# Fitting an antibody Fv to the strands and loop of an OsmC-like protein

This site on an OsmC-like protein from Actinomycetes poses a mixed chemical problem. Its strands and adjoining loop scatter acidic and basic side chains among prolines and valines, so a binder must cover small nonpolar patches without stranding the charges beside them.

Target sequence: MLIGSETVDGVFTPGELLKIALAACSGMSSDQPLARRLGEDYQVRIDVSGPADREQERYPVLDEKMVIDLSALTPEERARVLTVVERAVDQVCTVGRTLKAGAEVNFAVDARSHEDR

Starting Fv: VH: DVQLQESGPSLVKPSQTLSLTCSVTGDSVTSQLRSWIRKFPGNRLEYMGYVGKNGGTYYNPSLKSRISITRDTSKNQYYLDLNSVTTEDTATYYCANSKFDYWGQGTLVTVSA VL: DIVLTQSPATLSVTPGNSVSLSCRASQSVGSWLHWYQQKSHESPRLLIKFANILESGIPSRFSGSGSGTDFTLSINSVETEDFGMYFCQQIQAYPYTFGGGTKLEIK

The two are predicted to dock like this:
Amino acid sequence: MLIGSETVDGVFTPGELLKIALAACSGMSSDQPLARRLGEDYQVRIDVSGPADREQERYPVLDEKMVIDLSALTPEERARVLTVVERAVDQVCTVGRTLKAGAEVNFAVDARSHEDR
Amino acid sequence: DVQLQESGPSLVKPSQTLSLTCSVTGDSVTSQLRSWIRKFPGNRLEYMGYVGKNGGTYYNPSLKSRISITRDTSKNQYYLDLNSVTTEDTATYYCANSKFDYWGQGTLVTVSA
Amino acid sequence: DIVLTQSPATLSVTPGNSVSLSCRASQSVGSWLHWYQQKSHESPRLLIKFANILESGIPSRFSGSGSGTDFTLSINSVETEDFGMYFCQQIQAYPYTFGGGTKLEIK
């Protein structure tokens, strides 16, 4: 995995990785109920957006859009799938739940000298 | 079940501070980001800013340092203060949720001598 | 700031006919665009979120399409309750911005 400047091809910024992690978590959290109803070969795409607040240097809002073909289902089956997916993402997605609650992050520096090598 | 309601004066004199309250019912004011939007005569809408879940704020650069958005969790309210108003600040002011699925009814504020 | 240009400014239609309203962005906003209806003396009502997702409780005659810079709100078989102002809003970047609106009126 390559991480770098937004101007370097083939790498992701830290903000992009945050959004990818959220999308992946939502997709994995919804996999079982979707696969059960649509088959293991179903196709899904999750788009994530969140403009940075440059003064606070954070993402105050993250929006997710799940794109999925439910045309093979009846209207009643579609409504049930939507309900179950939303519940699964809300209750199971560890990344989403972590972002919603906010985590305590602790930072330390192990500043070594030549004599400690 | 969620409701937002703006309140405050309908007339403010130039150079004074415009102060509005948004009362939130059916939800905690801290459960999501809360926004202020205004609509000028002539149907132009402007996003003014927000107070986020953590209390951090964002203000549209067009308002520079004239705007302040705060909240009071014990009253379940959040507030807009706009300093040094002119007649160009005459607008209908709305409070709204993070998703923009709920808006208050709006309150018209006229800035006039 | 991202400028949203809505056209036409006014659209006259006979109830029962279908219409399309345009919103064009000065730079790409992906799918991150909302559509609102606002009737006289009312607050904006969210119709379509994220370009093409119908908000709960909104009649299915409303639909949205487009991505990037060109977006369309379509109303199939306009009803008398649909007359009013329509606005688009981008949520891709701060500050969020709105289009100038399209007035839908009876012909």

All structures here are computer models, and every effect on binding is predicted from them rather than measured. Heavy- and light-chain residues carry the prefixes H: and L:, while target residues have none. Numbering is sequential along each chain and follows no antibody scheme. Each variant is made from the template, the best design so far.

## The strand face and the edges of the loop

We begin with two substitutions: T to Y at position H:57 and W to L at position L:32. The backbone of H:T57 hydrogen-bonds to Q56, while L:W32 lies across D47, V48, S49, D63 and K65. Set against the template, this variant is predicted to bind far less well. No reliable bound arrangement emerges. Leucine probably cannot cover the strands as a broad indole ring does, though the new tyrosine may share the blame.

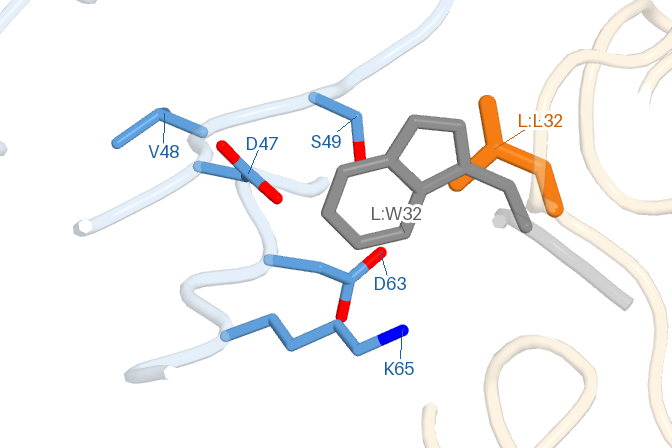
W to L at position L:32 near D47, V48, S49, D63 and K65, with the old side chain gray, the new one orange and target residues blue. Throughout, dashed lines are the polar contacts of just the one model drawn; the text counts only contacts that most of the models share.

A to S at position L:93 changes a CDR-L3 residue that only grazes P51. The modelled interface is plausibly as stable as before. Serine grazes P51 too, and its hydroxyl seems to add little. The template stays.

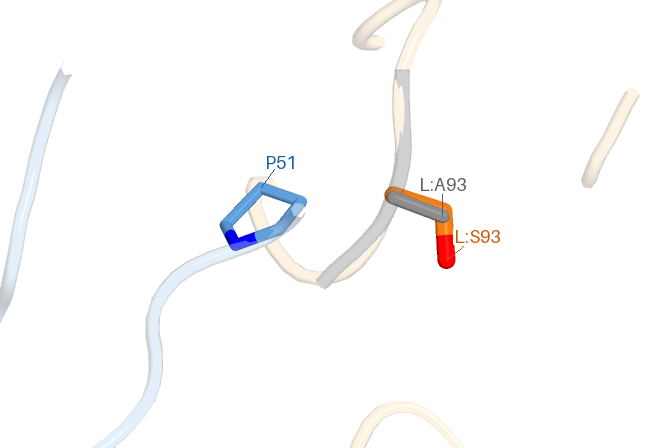
A to S at position L:93, beside P51.

The next variant pairs K to R at position H:53 with I to L at position L:53. H:K53 hydrogen-bonds to the backbone of K100, and L:I53 rests against K65. The pair probably leaves predicted binding about as tight, and is not kept. H:R53 merely brushes K100, while L:L53 still rests on K65. Both substitutions preserve the side chain's character, and the lost hydrogen bond appears to matter little.

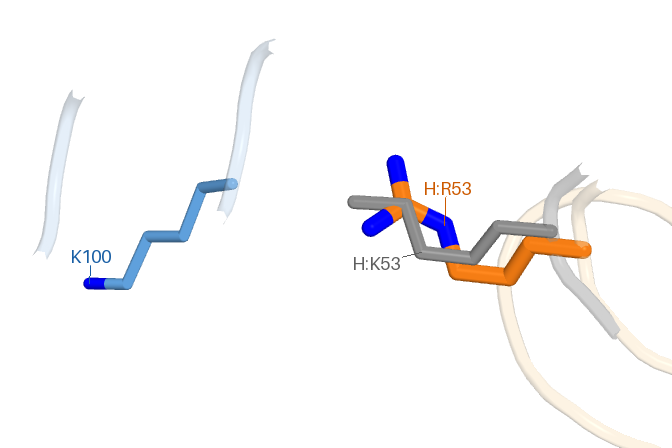
K to R at position H:53, beside K100.

Y to E at position L:96 replaces a CDR-L3 ring in slight contact with P51 and V61. It is expected to lower affinity sharply, and the model cannot place the Fv with confidence. A carboxylate likely suits these nonpolar neighbors poorly, and the ring may also help support the binder's own loops.

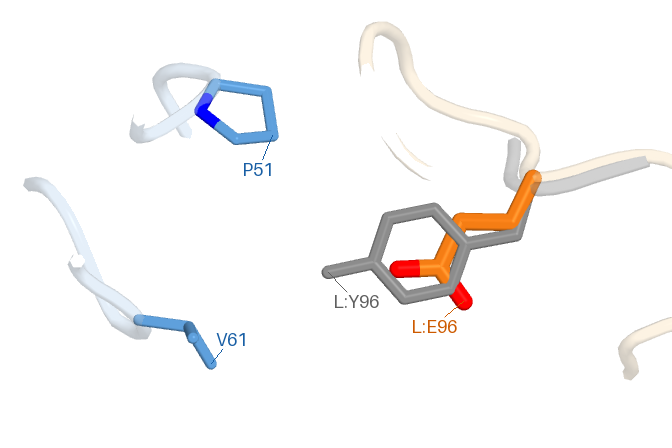
Y to E at position L:96, laid onto the template's pose near P51 and V61.

A to V at position L:93 enlarges the residue at the fringe of P51. In silico, this should not appreciably alter affinity. Valine still hardly reaches P51, and neighboring L:Q92 loses its hydrogen bond to S49 at no evident net cost. Alanine remains in the template.

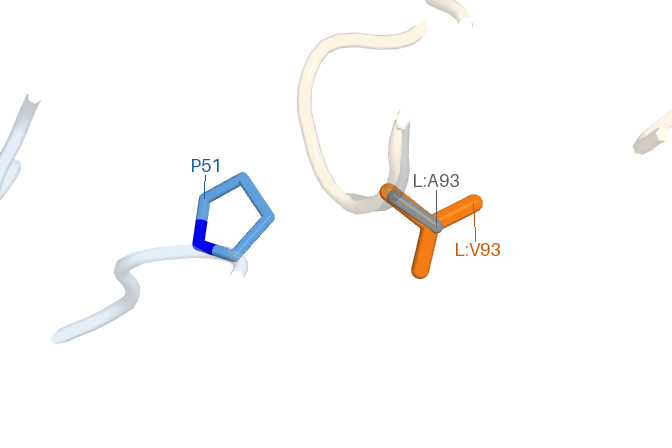
A to V at position L:93, beside P51.

## Around Q56, K65 and P60

N to L at position H:54 alters a CDR-H2 residue lying loosely against Q56 and R58. In the modelled complex, the variant binds less favorably than the template. Leucine keeps only a faint contact with R58. These polar neighbors presumably suit an amide better than a hydrocarbon.

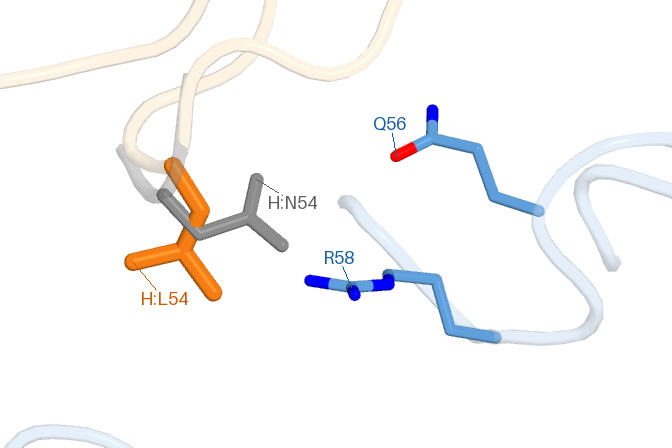
N to L at position H:54, near Q56 and R58.

S to R at position L:31 replaces a small CDR-L1 residue that sits against K65. Compared with the template, its predicted binding is far inferior, with no convincing placement on the target. A long cationic side chain could both crowd and repel K65.

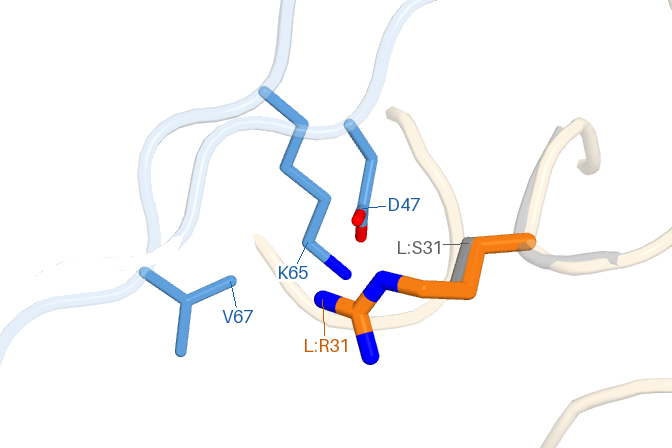
S to R at position L:31, laid onto the template's pose near D47, K65 and V67.

L to F at position H:33 changes a CDR-H1 residue that lightly touches P60 and V61. The computed interface is plausibly much less stable, and its geometry becomes uncertain. The space beside these two residues may be too tight for a rigid ring.

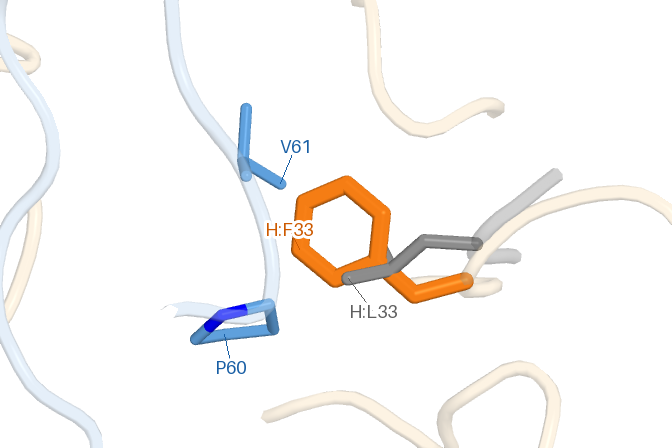
L to F at position H:33, near P60 and V61.

Y to V at position H:50 replaces a CDR-H2 residue that hydrogen-bonds to D53 and packs against P60. This probably leaves the modelled Fv binding far less tightly. It finds no dependable position on the target. Valine lacks both the hydroxyl and the reach of the ring, so it likely forfeits both contacts.

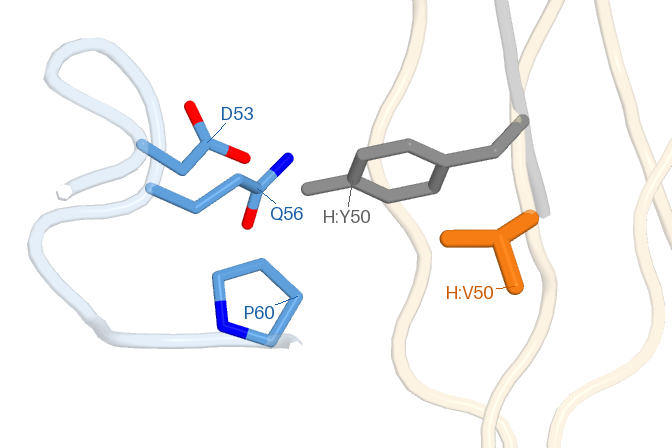
Y to V at position H:50, near D53, Q56 and P60.

## CDR-H2 and CDR-L2 opposite charged residues

K to E at position H:53 reverses the charge of the residue that bonds to the K100 backbone. It is expected to raise affinity, and the variant becomes the template. H:E53 forms a salt bridge with R58. H:N54 also gains a hydrogen bond to Q56, while the H:T57 backbone loses its own. Since lysine and arginine fare alike here, the likely benefit is having a negative charge face R58.

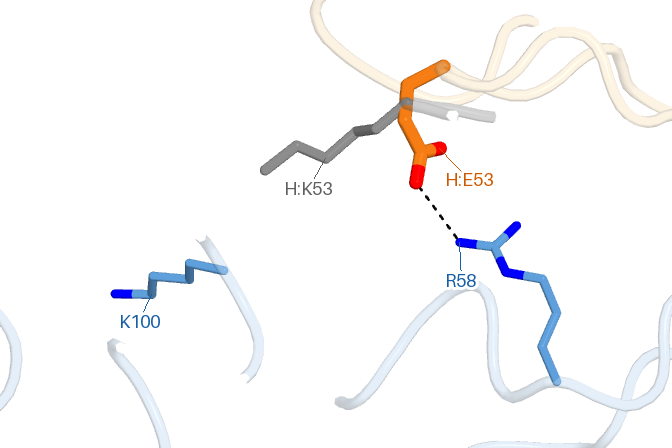
K to E at position H:53, with R58 and K100.

Next, N to G at position H:54 accompanies A to S at position L:93. H:N54 now hydrogen-bonds to Q56, and L:A93 skims P51. In silico, the pair should lower affinity. Glycine makes no lasting contact, the H:E53 bridge to R58 disappears, and serine skims P51 as before. Serine alone was neutral on the earlier template, so suspicion falls on losing asparagine, which may help position the neighboring glutamate.

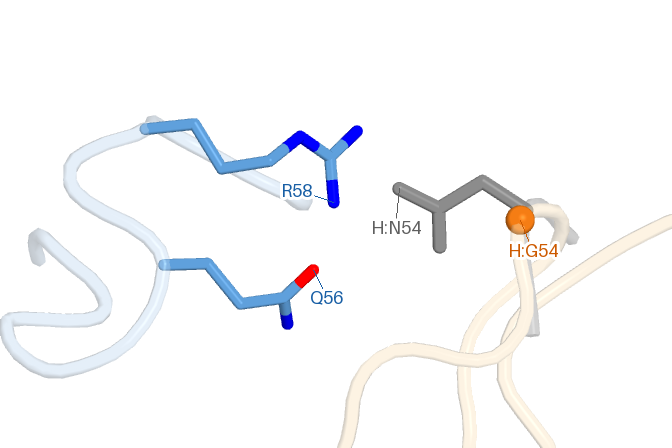
N to G at position H:54, near Q56 and R58.

G to D at position H:56 adds an acid where glycine scarcely meets Q56. In models of the complex, this variant binds much less favorably than the template. H:D56 packs against Q56 and pairs with R58, but the H:E53 salt bridge and the H:N54 hydrogen bond both vanish. The second acid seems to compete for the same arginine, and the turn may need glycine's flexibility. A new salt bridge has to be weighed against whatever it displaces.

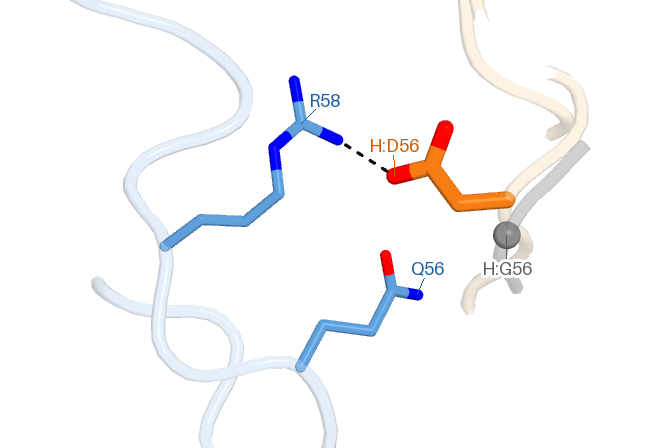
G to D at position H:56, near Q56 and R58.

F to D at position L:50 is combined with A to D at position L:93. L:F50 packs against D63 and K65, with a backbone hydrogen bond to K65, while L:A93 just reaches P51. Against the template, predicted binding is far poorer, and no trustworthy complex results. Trading a ring for an acid beside D63 is a plausible cause, but aspartate at L:93 is never tested alone.

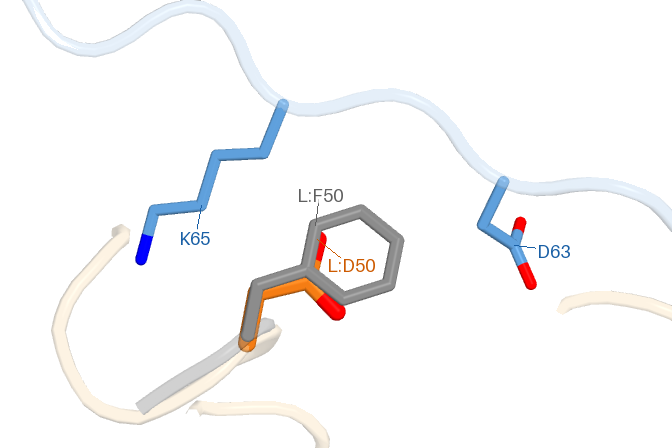
F to D at position L:50, near D63 and K65.

Y to T at position H:50 comes with N to Q at position H:54. The tyrosine engages D53 and P60, and the asparagine bonds to Q56. The predicted interface is plausibly far less stable, with the Fv's placement unresolved. Threonine, like valine, is probably too short to stand in for tyrosine, although glutamine's part cannot be separated out.

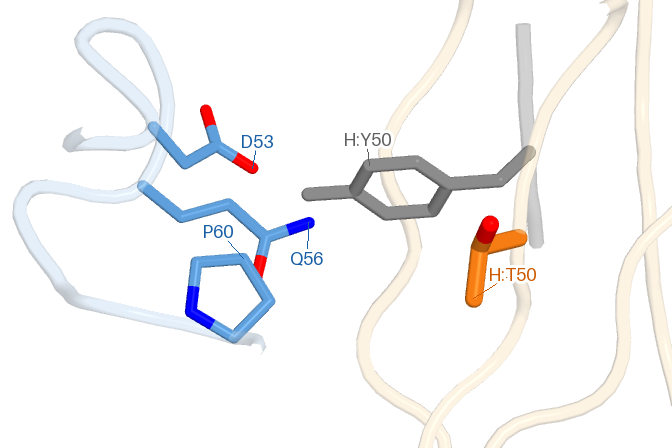
Y to T at position H:50, near D53, Q56 and P60.

## The loop from P51 to V61

Another variant joins L to I at position H:33 with Y to W at position H:58. In the current template, H:L33 packs against P60 and V61, and H:Y58 only brushes D53. Together they probably tighten predicted binding, and both enter the template. H:I33 packs against V61 alone, while H:W58 now lies against D53. The larger ring may cover more of the loop, or isoleucine may fit a confined space better. Neither can claim the gain individually.

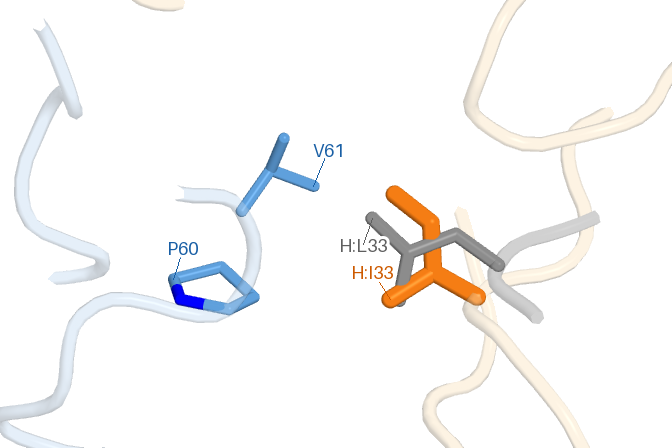
L to I at position H:33, near P60 and V61.

Y to P at position H:50 again replaces the partner of D53 and P60. It is expected to lower affinity greatly. Proline holds no steady contact, and the surrounding contacts rearrange: H:E53 lies against Q56, H:T57 bonds to the R54 backbone, and H:W58 meets P60. The H:E53 bridge to R58 and the H:N54 bond to Q56 are lost. Tyrosine appears to keep CDR-H2 aligned with the target loop, and proline may also distort the binder's backbone.

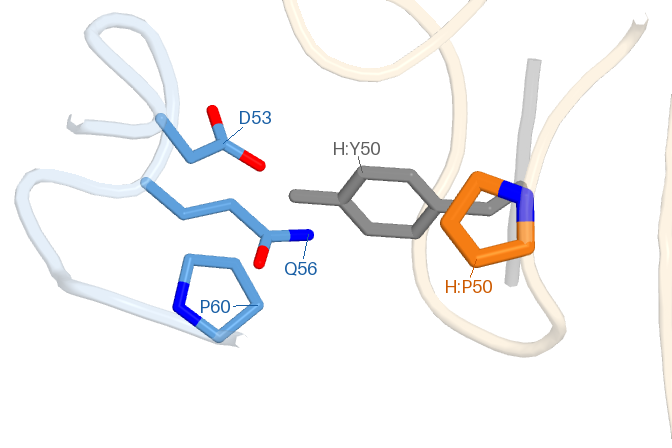
Y to P at position H:50, near D53, Q56 and P60.

Y to F at position L:94 removes the hydroxyl from a CDR-L3 ring that packs against P51, A52 and P60. In silico, this should raise affinity, and the substitution is kept. Phenylalanine retains all three contacts. L:Y96 now packs against P51 and the H:T57 backbone regains its bond to Q56, while L:Q92 loses its bond to S49. This nonpolar patch plausibly prefers a ring with no hydroxyl to strip of water.

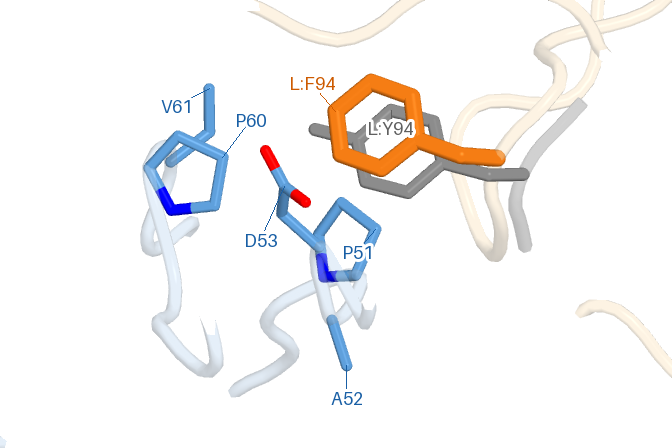
Y to F at position L:94, near P51, A52, D53, P60 and V61.

## What the site asks of a binder

That variant is the best overall, carrying H:I33, H:E53, H:W58 and L:F94. It is predicted to bind far better than the starting Fv, although its modelled interface is only moderately certain.

Final Fv: VH: DVQLQESGPSLVKPSQTLSLTCSVTGDSVTSQIRSWIRKFPGNRLEYMGYVGENGGTWYNPSLKSRISITRDTSKNQYYLDLNSVTTEDTATYYCANSKFDYWGQGTLVTVSA VL: DIVLTQSPATLSVTPGNSVSLSCRASQSVGSWLHWYQQKSHESPRLLIKFANILESGIPSRFSGSGSGTDFTLSINSVETEDFGMYFCQQIQAFPYTFGGGTKLEIK

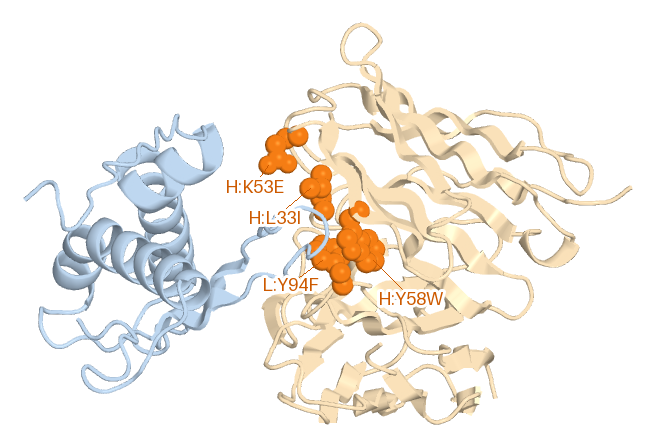
The whole final complex, with the target pale blue, the binder pale orange and side chains that differ from the start as orange spheres.

The predictions favor aromatic cover on both parts of the site. On the loop, that means H:Y50 for D53 and P60, L:F94 for P51, A52 and P60, and L:Y96 beside P51. Aliphatic H:I33 against V61 and broad H:W58 against D53 are favored as a pair. On the strands, L:W32 and L:F50 cover the region around D63 and K65, though each was replaced only alongside another substitution.

Among polar contacts, the predictions favor a single acid at H:53 facing R58, with H:N54 bonding to Q56 and glycine left at H:56. The final model also has L:N52 bonding to K65 and framework H:K64 pairing with E55, both untested. L:93 tolerates alanine, serine or valine.

The predictions disfavor short side chains at H:50, phenylalanine at H:33, arginine at L:31 beside K65, an acid at L:96, and a second acid at H:56 competing for R58.